The binder covers a largely helical surface of a gastropod globin, where small nonpolar side chains and threonines lie among histidines, lysines and arginines. Every structure and binding effect described here is a computed prediction rather than a measurement.

Target: MGLIMSTVNYIFGGGGGGPEMDVPDKVTGLSKREQLAITSSWDLIKVNAKENGVELFIRLFKAYPKSQDFFEHFKGKDPESLRKKTMLRVHGTTVMHALNSMVESIDDPECLIGLLERNALSHYPRGIRIQHYQELWIVFINLLKDALGSKCTPETVAAWEKALKVINSVIETELTKQSNIKD

Starting minibinder: SATPEELARLEAELREIVNRYIAVAQPDVAEFLRELKEMVLEEIAGVDDPPEFLAWLDKLLDFFMRIDNPQ

Predicted structure:
């Protein structure tokens, strides 16, 4: 009787899982509980990846108009006029796939770091710097909140903010390395 | 207005562009590129300036492969 009641209290009283769920990863600092919050919320977002990819860029261009200047075919156009353009749908879809690769690698730090370093390396010659990644993440978190509504708990937002901070640390390190290359 | 022959040629050009990237992509990226190809094929008749769009798509996918093709 006591063991059964202790088991019931453990399962239902603890909010799911055991203390190992809250042990931070040695490389990313993300616990398994935080990783689960990220992957489960991402699974909801990716159901509508094409629409959310378009919305991400429309929101980015409205909030940070200079960011639009990095896109030759979008530059100078009213952001709402781009909403129905196939080019934006294609671009948004490819960015959402890149984000999906990062989320799928959240439990594989070596793979995640490699993806982020290649991303930073490829963007540096285009003039993209850490502030542009920070702007994208602000817009993404707001999109996440709006798209998920009540399903986007404060714990889910905190997990994403922690993950994006780690992501930005890796990106900033690579961008700084690129700025210091003299040869 | 595009003739059926002109549309067939544009579709063939689209397939050629995307298939080059599929041939060298890791399996998960190749699956994504196949889905992207079909999406664009369904919309190619409505694309503004199809030759410019195809050139742009080629550049976009080349850039994407440098980021998301783990090698």
């Amino acid at each position: 009787m006591g063991l059964i009641m202790s088991t019931v209290n453990y399962i239902f009283g603890g909010g799911g899982g055991g203390p190992e769920m809250d042990v931070p990863d040695k490389v990313t600092g993300l616990s398994k509980r935080e990783q689960l919050a990220i992957t489960s919320s991402w699974d909801l977002i990716k159901v509508n990846a094409k629409e959310n990819g378009v919305e991400l860029f429309i929101r980015l261009f409205k909030a940070y108009p200079k960011s639009q200047d990095f896109f030759e075919h979008f530059k100078g156009k009213d952001p709402e006029s781009l909403r129905k353009k196939t080019m934006l749908r294609v671009h948004g879809t490819t960015v959402m796939h890149a984000l999906n690769s990062m989320v799928e690698s959240i439990d594989d730090p070596e793979c995640l770091i490699g993806l982020l370093e290649r991303n930073a390396l490829s963007h540096y010659p285009r003039g993209i710097r850490i502030q542009h990644y920070q702007e994208l993440w602000i817009v993404f978190i707001n999109l996440l909140k709006d798209a998920l509504g009540s399903k986007c708990t404060p714990e889910t937002v905190a997990a994403w903010e922690k993950a994006l901070k780690v992501i930005n640390s890796v990106i900033e390190t690579e961008l700084t390395k690129q700025s210091n290359i003299k040869d | 207005s595009a003739t059926p022959e002109e549309l067939a040629r544009l579709e063939a050009e689209l397939r050629e562009i995307v298939n080059r990237y599929i041939a060298v992509a890791q399996p998960d990226v190749a699956e994504f590129l196949r889905e992207l190809k079909e999406m664009v094929l369904e919309e190619i008749a409505g694309v503004d300036d199809p030759p410019e769009f195809l050139a742009w798509l080629d550049k976009l996918l080349d850039f994407f492969m440098r980021i998301d093709n783990p090698q």

Each variant changes binder residues in the working design, the best design so far.

Would ordering Phe32→Gln/Met39→Arg give a better binder? In helix 2, Phe32 rests on target Thr94 and His97, and Met39 on target Arg89 and Val90.

Prediction: No, a much worse binder, with no reliable placement on the target. Stripping out nonpolar packing probably hurts, as may a positive charge beside target Arg89.

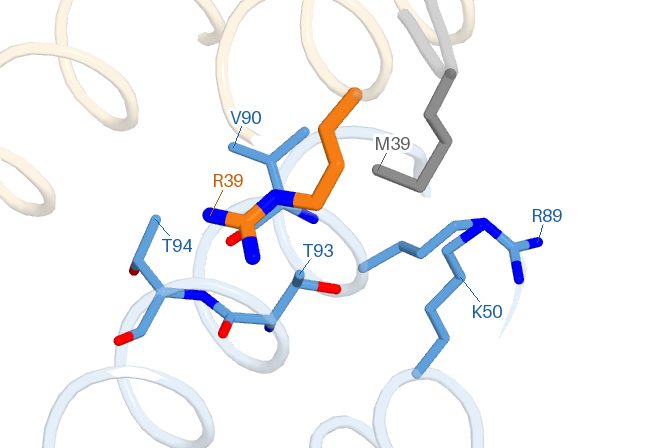
Met39→Arg is overlaid on the earlier pose (old side chain gray, new orange), with target Lys50, Arg89 and Val90 in blue. The close-ups each come from a single predicted structure, whose polar contacts are dashed; the description keeps to bonds found in a majority of the models.

Is Asp28→Glu/Val40→Ala/Leu60→His a help, a hindrance, or neither? Asp28 in helix 2 grazes target His97, while Val40 in helix 2 and Leu60 in helix 3 have no lasting target contact.

Prediction: A great help, and this becomes the working design. His60 lies against target His91 and Thr94, hydrogen-bonding to the threonine. The binder shifts, bringing its Glu52, Phe53 and Trp56 onto target His73, Val90 and His91, respectively. Ala40 makes no steady contact, and Glu28 nears the like-charged target Glu104. His60, offering a hydrogen bond that leucine cannot, is a plausible contributor, but its effect is not isolated.

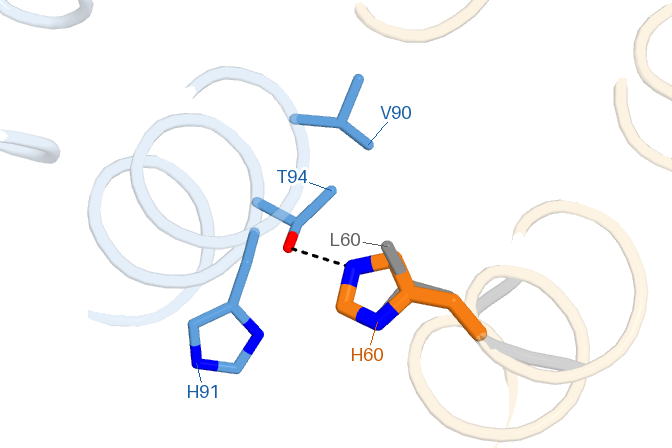
Leu60→His is shown with target Val90, His91 and Thr94.

What's the likely effect of Val29→His/Val47→His/Phe63→Asp? Val29 in helix 2 brushes target His97, loop residue Val47 meets target Thr86, and Phe63 in helix 3 covers target Ser122, His123 and Arg126.

Prediction: Likely a large loss in binding. His29 hydrogen-bonds to target His97 and Asp63 forms a salt bridge with target Arg126, but His47 hardly reaches the surface, and binder Asp68 loses its hydrogen bond to target His97. The new polar links apparently cannot repay the lost packing.

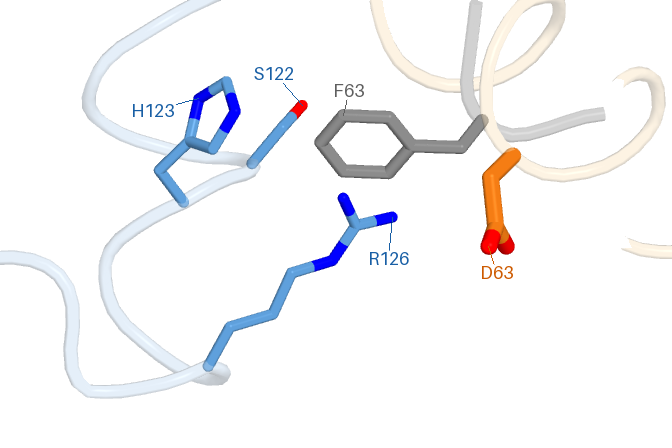
Phe63→Asp is shown with target Ser122, His123 and Arg126.

Is binding preserved in Glu43→Trp/Asp48→Tyr/Glu52→Thr? Glu43 in helix 2 hydrogen-bonds to target Thr86 and forms a salt bridge with target Arg89. Loop residue Asp48 pairs with target Lys85, and Glu52 in helix 3 touches target His73.

Prediction: No, it is sharply reduced, and no dependable complex emerges. Neutral aromatic rings cannot replace the salt bridges, which may be needed along this positive edge.

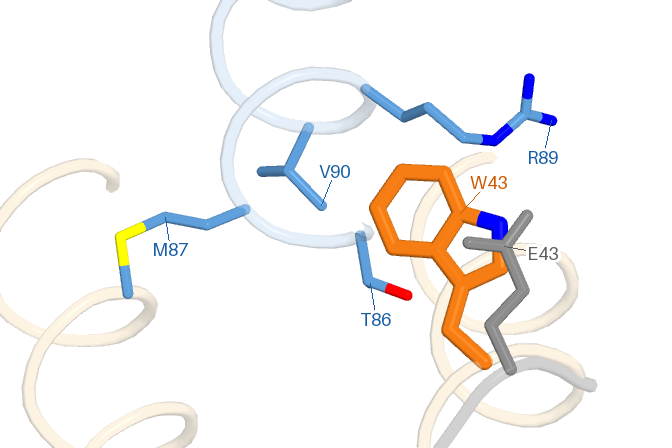
Glu43→Trp is overlaid on the earlier pose beside target Thr86 and Arg89.

Suppose Phe63→Leu/Asp68→Asn/Pro70→Glu were present. Would the binder be poorer? Phe63 covers target Ser122, His123 and Arg126. Asp68 in helix 3 hydrogen-bonds to target His97 and Ser101, and loop residue Pro70 leans on target Arg118.

Prediction: Yes, far poorer. Its position is uncertain, but losing both the aromatic ring and the rigid proline could loosen this end of the interface.

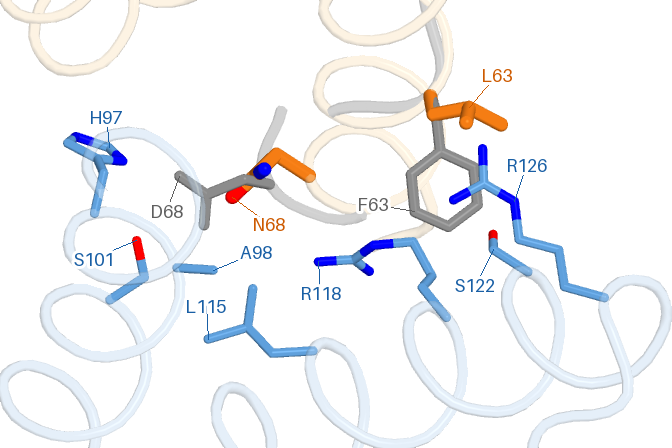
Phe63→Leu/Asp68→Asn is overlaid on the earlier pose near target His97, Ser101, Ser122 and Arg126.

Is Asp48→Glu/Trp56→Asp an improvement or a regression? Asp48 pairs with target Lys85, while Trp56 in helix 3 spans target His73, Met87, Val90 and His91.

Prediction: A major regression. Glu48 keeps the salt bridge. Asp56 hydrogen-bonds to target His73 and touches target Met87, but no longer reaches target Val90 or His91. A small charged group seems a poor substitute for a broad ring on this partly nonpolar patch.

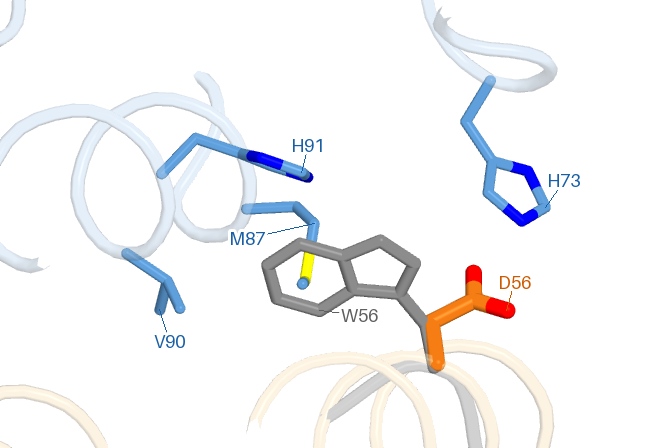
Trp56→Asp is shown with target His73, Met87, Val90 and His91.

Would Trp56→Val/Leu61→Thr/Arg66→Trp make a better binder? Along helix 3, Trp56 covers the patch around target Met87, Leu61 skims target Thr94, and Arg66 brushes target Arg118 and Ser122.

Prediction: No, a much worse one, without a convincing fit. Valine is nonpolar but small, so size may matter at binder position 56, though the other changes could share the blame.

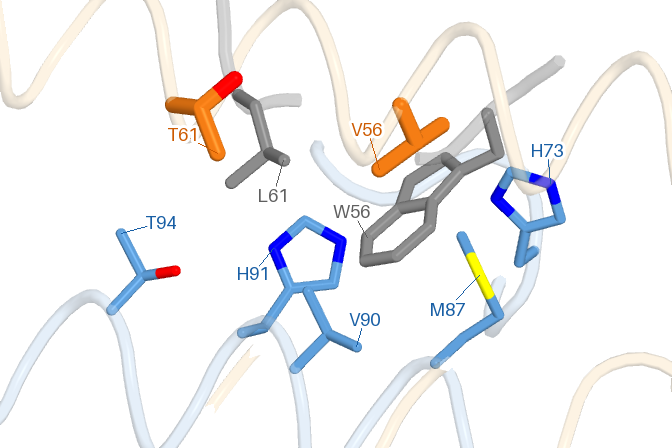
Trp56→Val/Leu61→Thr is shown with target His73, Met87, His91 and Thr94.

What is the verdict on Glu13→Arg/Asp68→Met/Pro70→Gly: help, hindrance, or neither? Glu13 in helix 1 has no steady target partner, Asp68 hydrogen-bonds to target His97 and Ser101, and Pro70 meets target Arg118.

Prediction: A serious hindrance. No trustworthy arrangement reveals why, although flexible glycine in place of proline might unsettle the binder's tail.

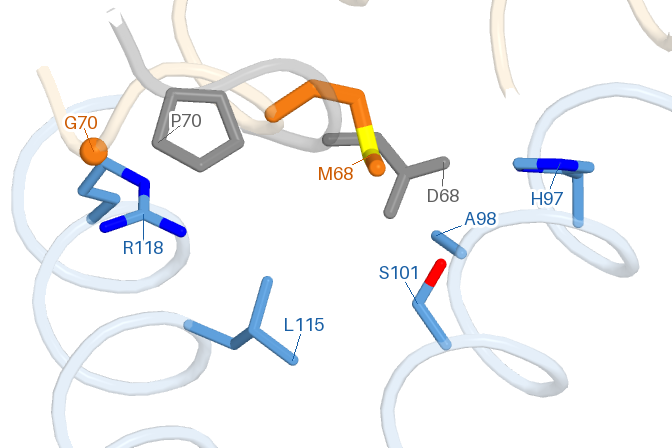
Asp68→Met/Pro70→Gly is overlaid on the earlier pose near target His97, Leu115 and Arg118.

What is Trp56→Gln/Phe64→Gln/Ile67→Arg likely to do? In helix 3, Trp56 covers the patch around target Met87, Phe64 presses on target Thr94 and His97, and Ile67 meets target Asn119.

Prediction: Likely a large loss, with no well-defined binding position. Turning these side chains polar probably dismantles the helix's packing face.

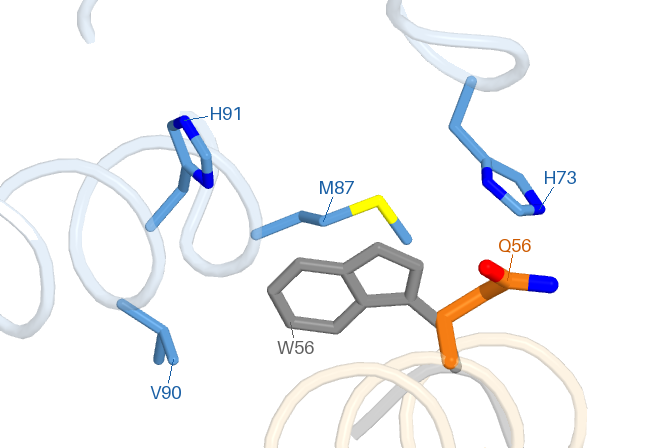
Trp56→Gln is overlaid on the earlier pose beside target His73, Met87, Val90 and His91.

Does Met39→Asp/Asp68→Tyr preserve binding? Met39 lies against target Lys50 and Val90, and Asp68 contacts target His97, Ala98 and Ser101.

Prediction: No, it is greatly reduced, and the binder cannot be placed reliably. Aspartate may suit the target valine poorly, or tyrosine may be too bulky for its site.

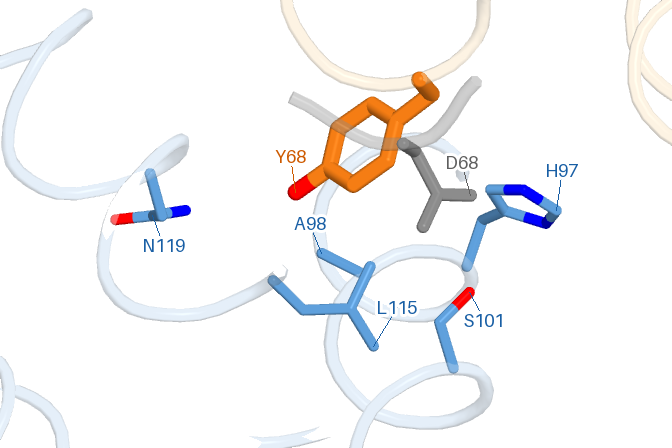
Asp68→Tyr is shown with target His97, Ala98, Ser101 and Leu115.

With Asp48→Glu/Asp68→Asn, would the binder be poorer? Asp48 pairs with target Lys85, and Asp68 hydrogen-bonds to target His97 and Ser101.

Prediction: Yes, much poorer. The binder moves, and neither new residue holds a target contact. Even conservative changes can apparently upset the fit, though the contacts do not explain the move.

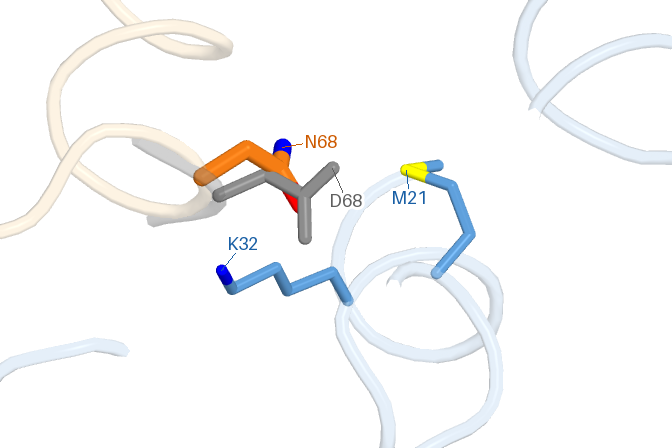
Asp68→Asn is shown with the old binder overlaid on the new pose, alongside target Met21 and Lys32.

Does Leu36→Phe/Met39→Ile/Glu43→Arg mark an improvement or a regression? In helix 2, Leu36 touches target Val90 and Thr93, Met39 target Lys50 and Val90, and Glu43 target Thr86 and Arg89.

Prediction: A steep regression, leaving no credible complex. Arg43 would presumably repel target Arg89, and the reshaped nonpolar side chains may fit less well.

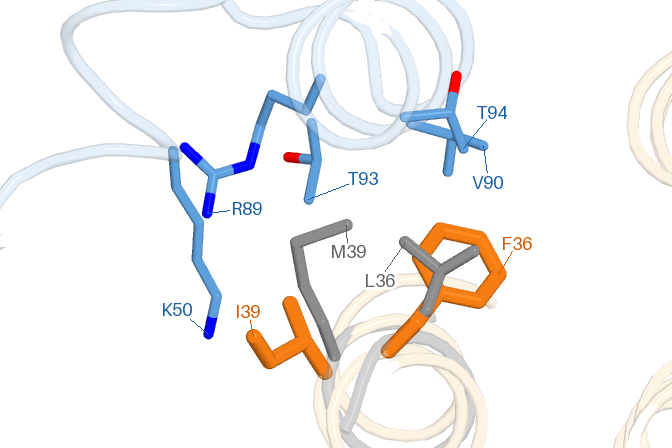
Leu36→Phe/Met39→Ile is overlaid on the earlier pose near target Lys50, Val90 and Thr93.

Would ordering Glu52→Arg/Leu61→Tyr/Asp68→Ser yield a better binder? Glu52 touches target His73, Leu61 grazes target Thr94, and Asp68 contacts target His97, Ala98 and Ser101.

Prediction: No, a far worse one, with its placement unresolved. Charge reversal, added bulk and serine's shorter reach are all possible causes.

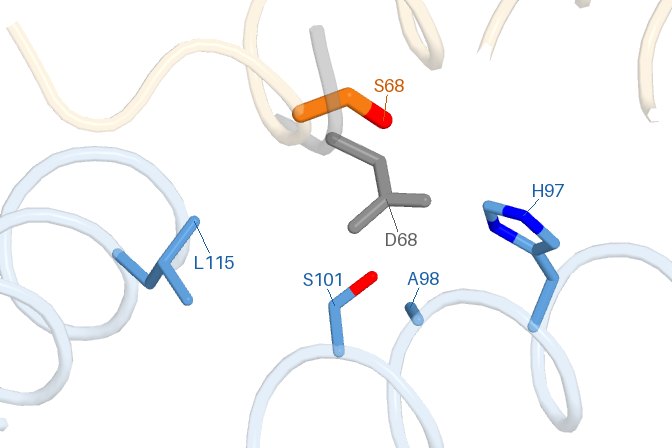
Asp68→Ser is shown with target His97, Ala98 and Ser101.

Is Glu38→Gln/Asp68→Met a help, a hindrance, or neither? Glu38 in helix 2 has no lasting target contact, while Asp68 hydrogen-bonds to target His97 and Ser101 and touches target Ala98.

Prediction: A help, and this becomes the working design. Met68 gives up the hydrogen bonds but nestles against target His97, Ala98 and Leu115. Binder Ile67 gains a backbone hydrogen bond to target Arg118 and contact with target Ser122. A flexible nonpolar chain reaching the leucine plausibly helps, though Gln38 may contribute. The earlier loss with Met68 therefore probably involves its companions, Glu13→Arg/Pro70→Gly.

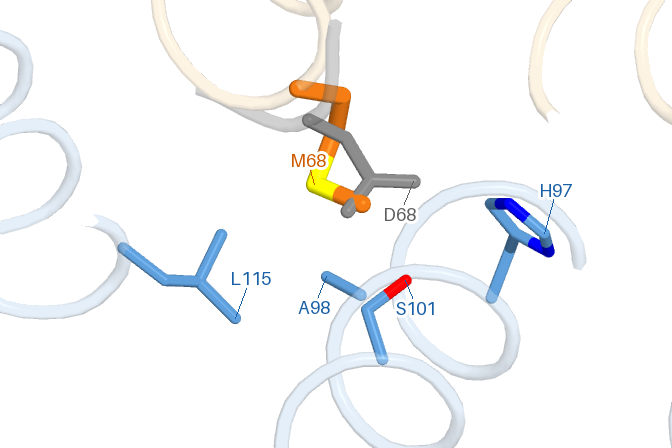
Asp68→Met is shown with target His97, Ala98, Ser101 and Leu115.

What's the likely effect of Met39→Gln/Glu43→Ser/Phe53→Ser? Met39 touches target Lys50, Arg89 and Val90, and Glu43 engages target Thr86 and Arg89. Phe53 in helix 3 covers target Thr86, Met87 and Val90.

Prediction: Likely a heavy loss, with no clear docking position. The variant presumably sacrifices both a salt bridge and nonpolar cover around target Val90.

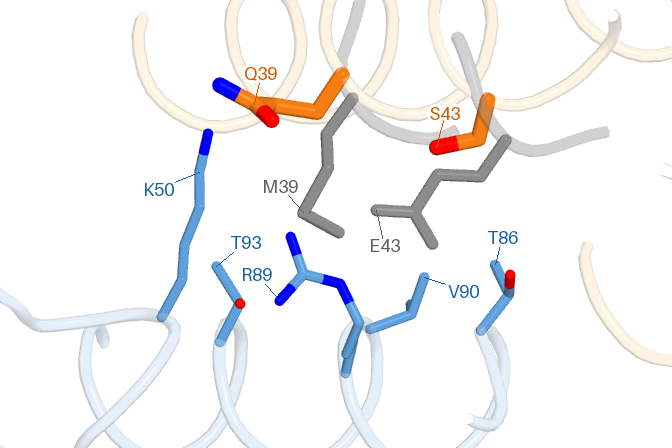
Met39→Gln/Glu43→Ser is overlaid on the earlier pose near target Lys50, Thr86, Arg89 and Val90.

Is binding preserved in Asp48→Gln/Glu52→Val? Asp48 pairs with target Lys85, and Glu52 rests against target His73.

Prediction: No, it falls steeply, and the fit is uncertain. Removing both negative charges may weaken attraction to the target's positive edge.

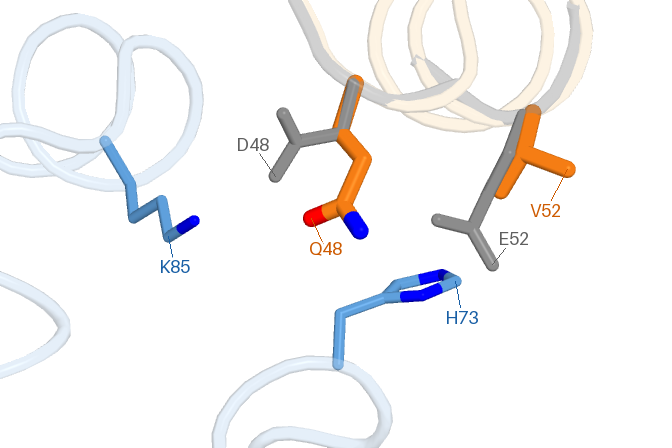
Asp48→Gln/Glu52→Val is overlaid on the earlier pose beside target His73 and Lys85.

Suppose Glu43→Leu/Glu52→Pro were present. Would the binder be poorer? Glu43 engages target Thr86 and Arg89, and Glu52 touches target His73.

Prediction: Yes, far poorer, with no dependable bound arrangement. Leucine cannot make glutamate's polar links, and proline may disturb helix 3.

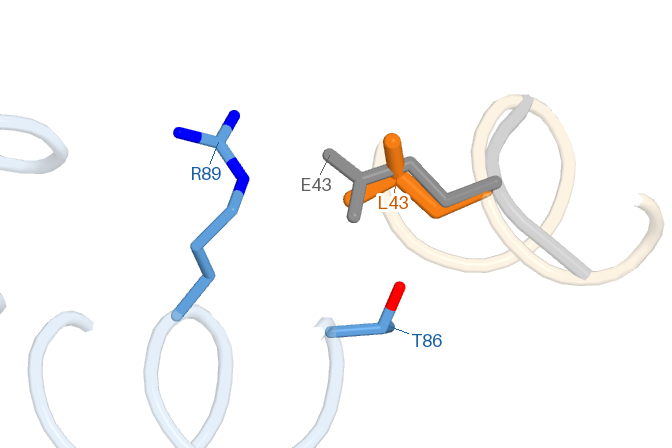
Glu43→Leu is overlaid on the earlier pose beside target Thr86 and Arg89.

The best design overall carries Asp28→Glu/Glu38→Gln/Val40→Ala/Leu60→His/Asp68→Met and is predicted to bind far better than the start.

Final sequence: SATPEELARLEAELREIVNRYIAVAQPEVAEFLRELKQMALEEIAGVDDPPEFLAWLDKHLDFFMRIMNPQ

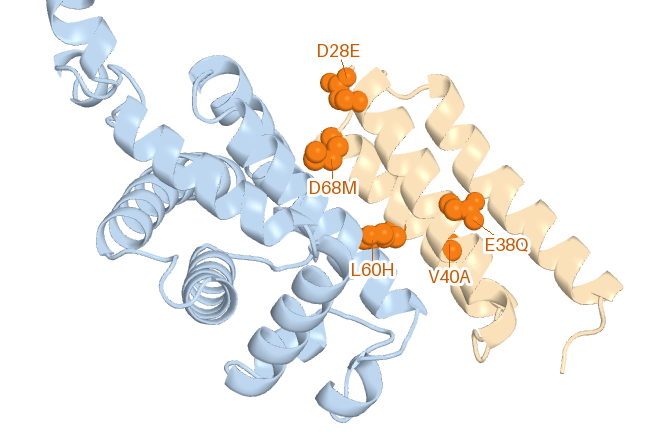
The final complex shows the target in pale blue and the binder in pale orange, with side chains that differ from the start as orange spheres.

For this target, the predictions favor a broad nonpolar binder face. Binder Phe32, Leu36, Met39, Phe53 and Phe64 cover the target helix that carries Val90 and Thr94, while a large aromatic at binder position 56 reaches from target His73 to His91. Farther along, binder Phe63, Ile67 and Pro70 cover the target stretch from Arg118 to Arg126.

The predictions also favor acids at binder positions 43, 48 and 52, facing target Arg89, Lys85 and His73. A hydrogen-bonding ring at position 60 and a flexible nonpolar chain at 68 each accompany a predicted gain. Because the changes come in groups, these preferences remain inferences. They argue against shrinking the aromatics, making the packing face polar, neutralizing or reversing those acids, and assuming that a conservative change is harmless.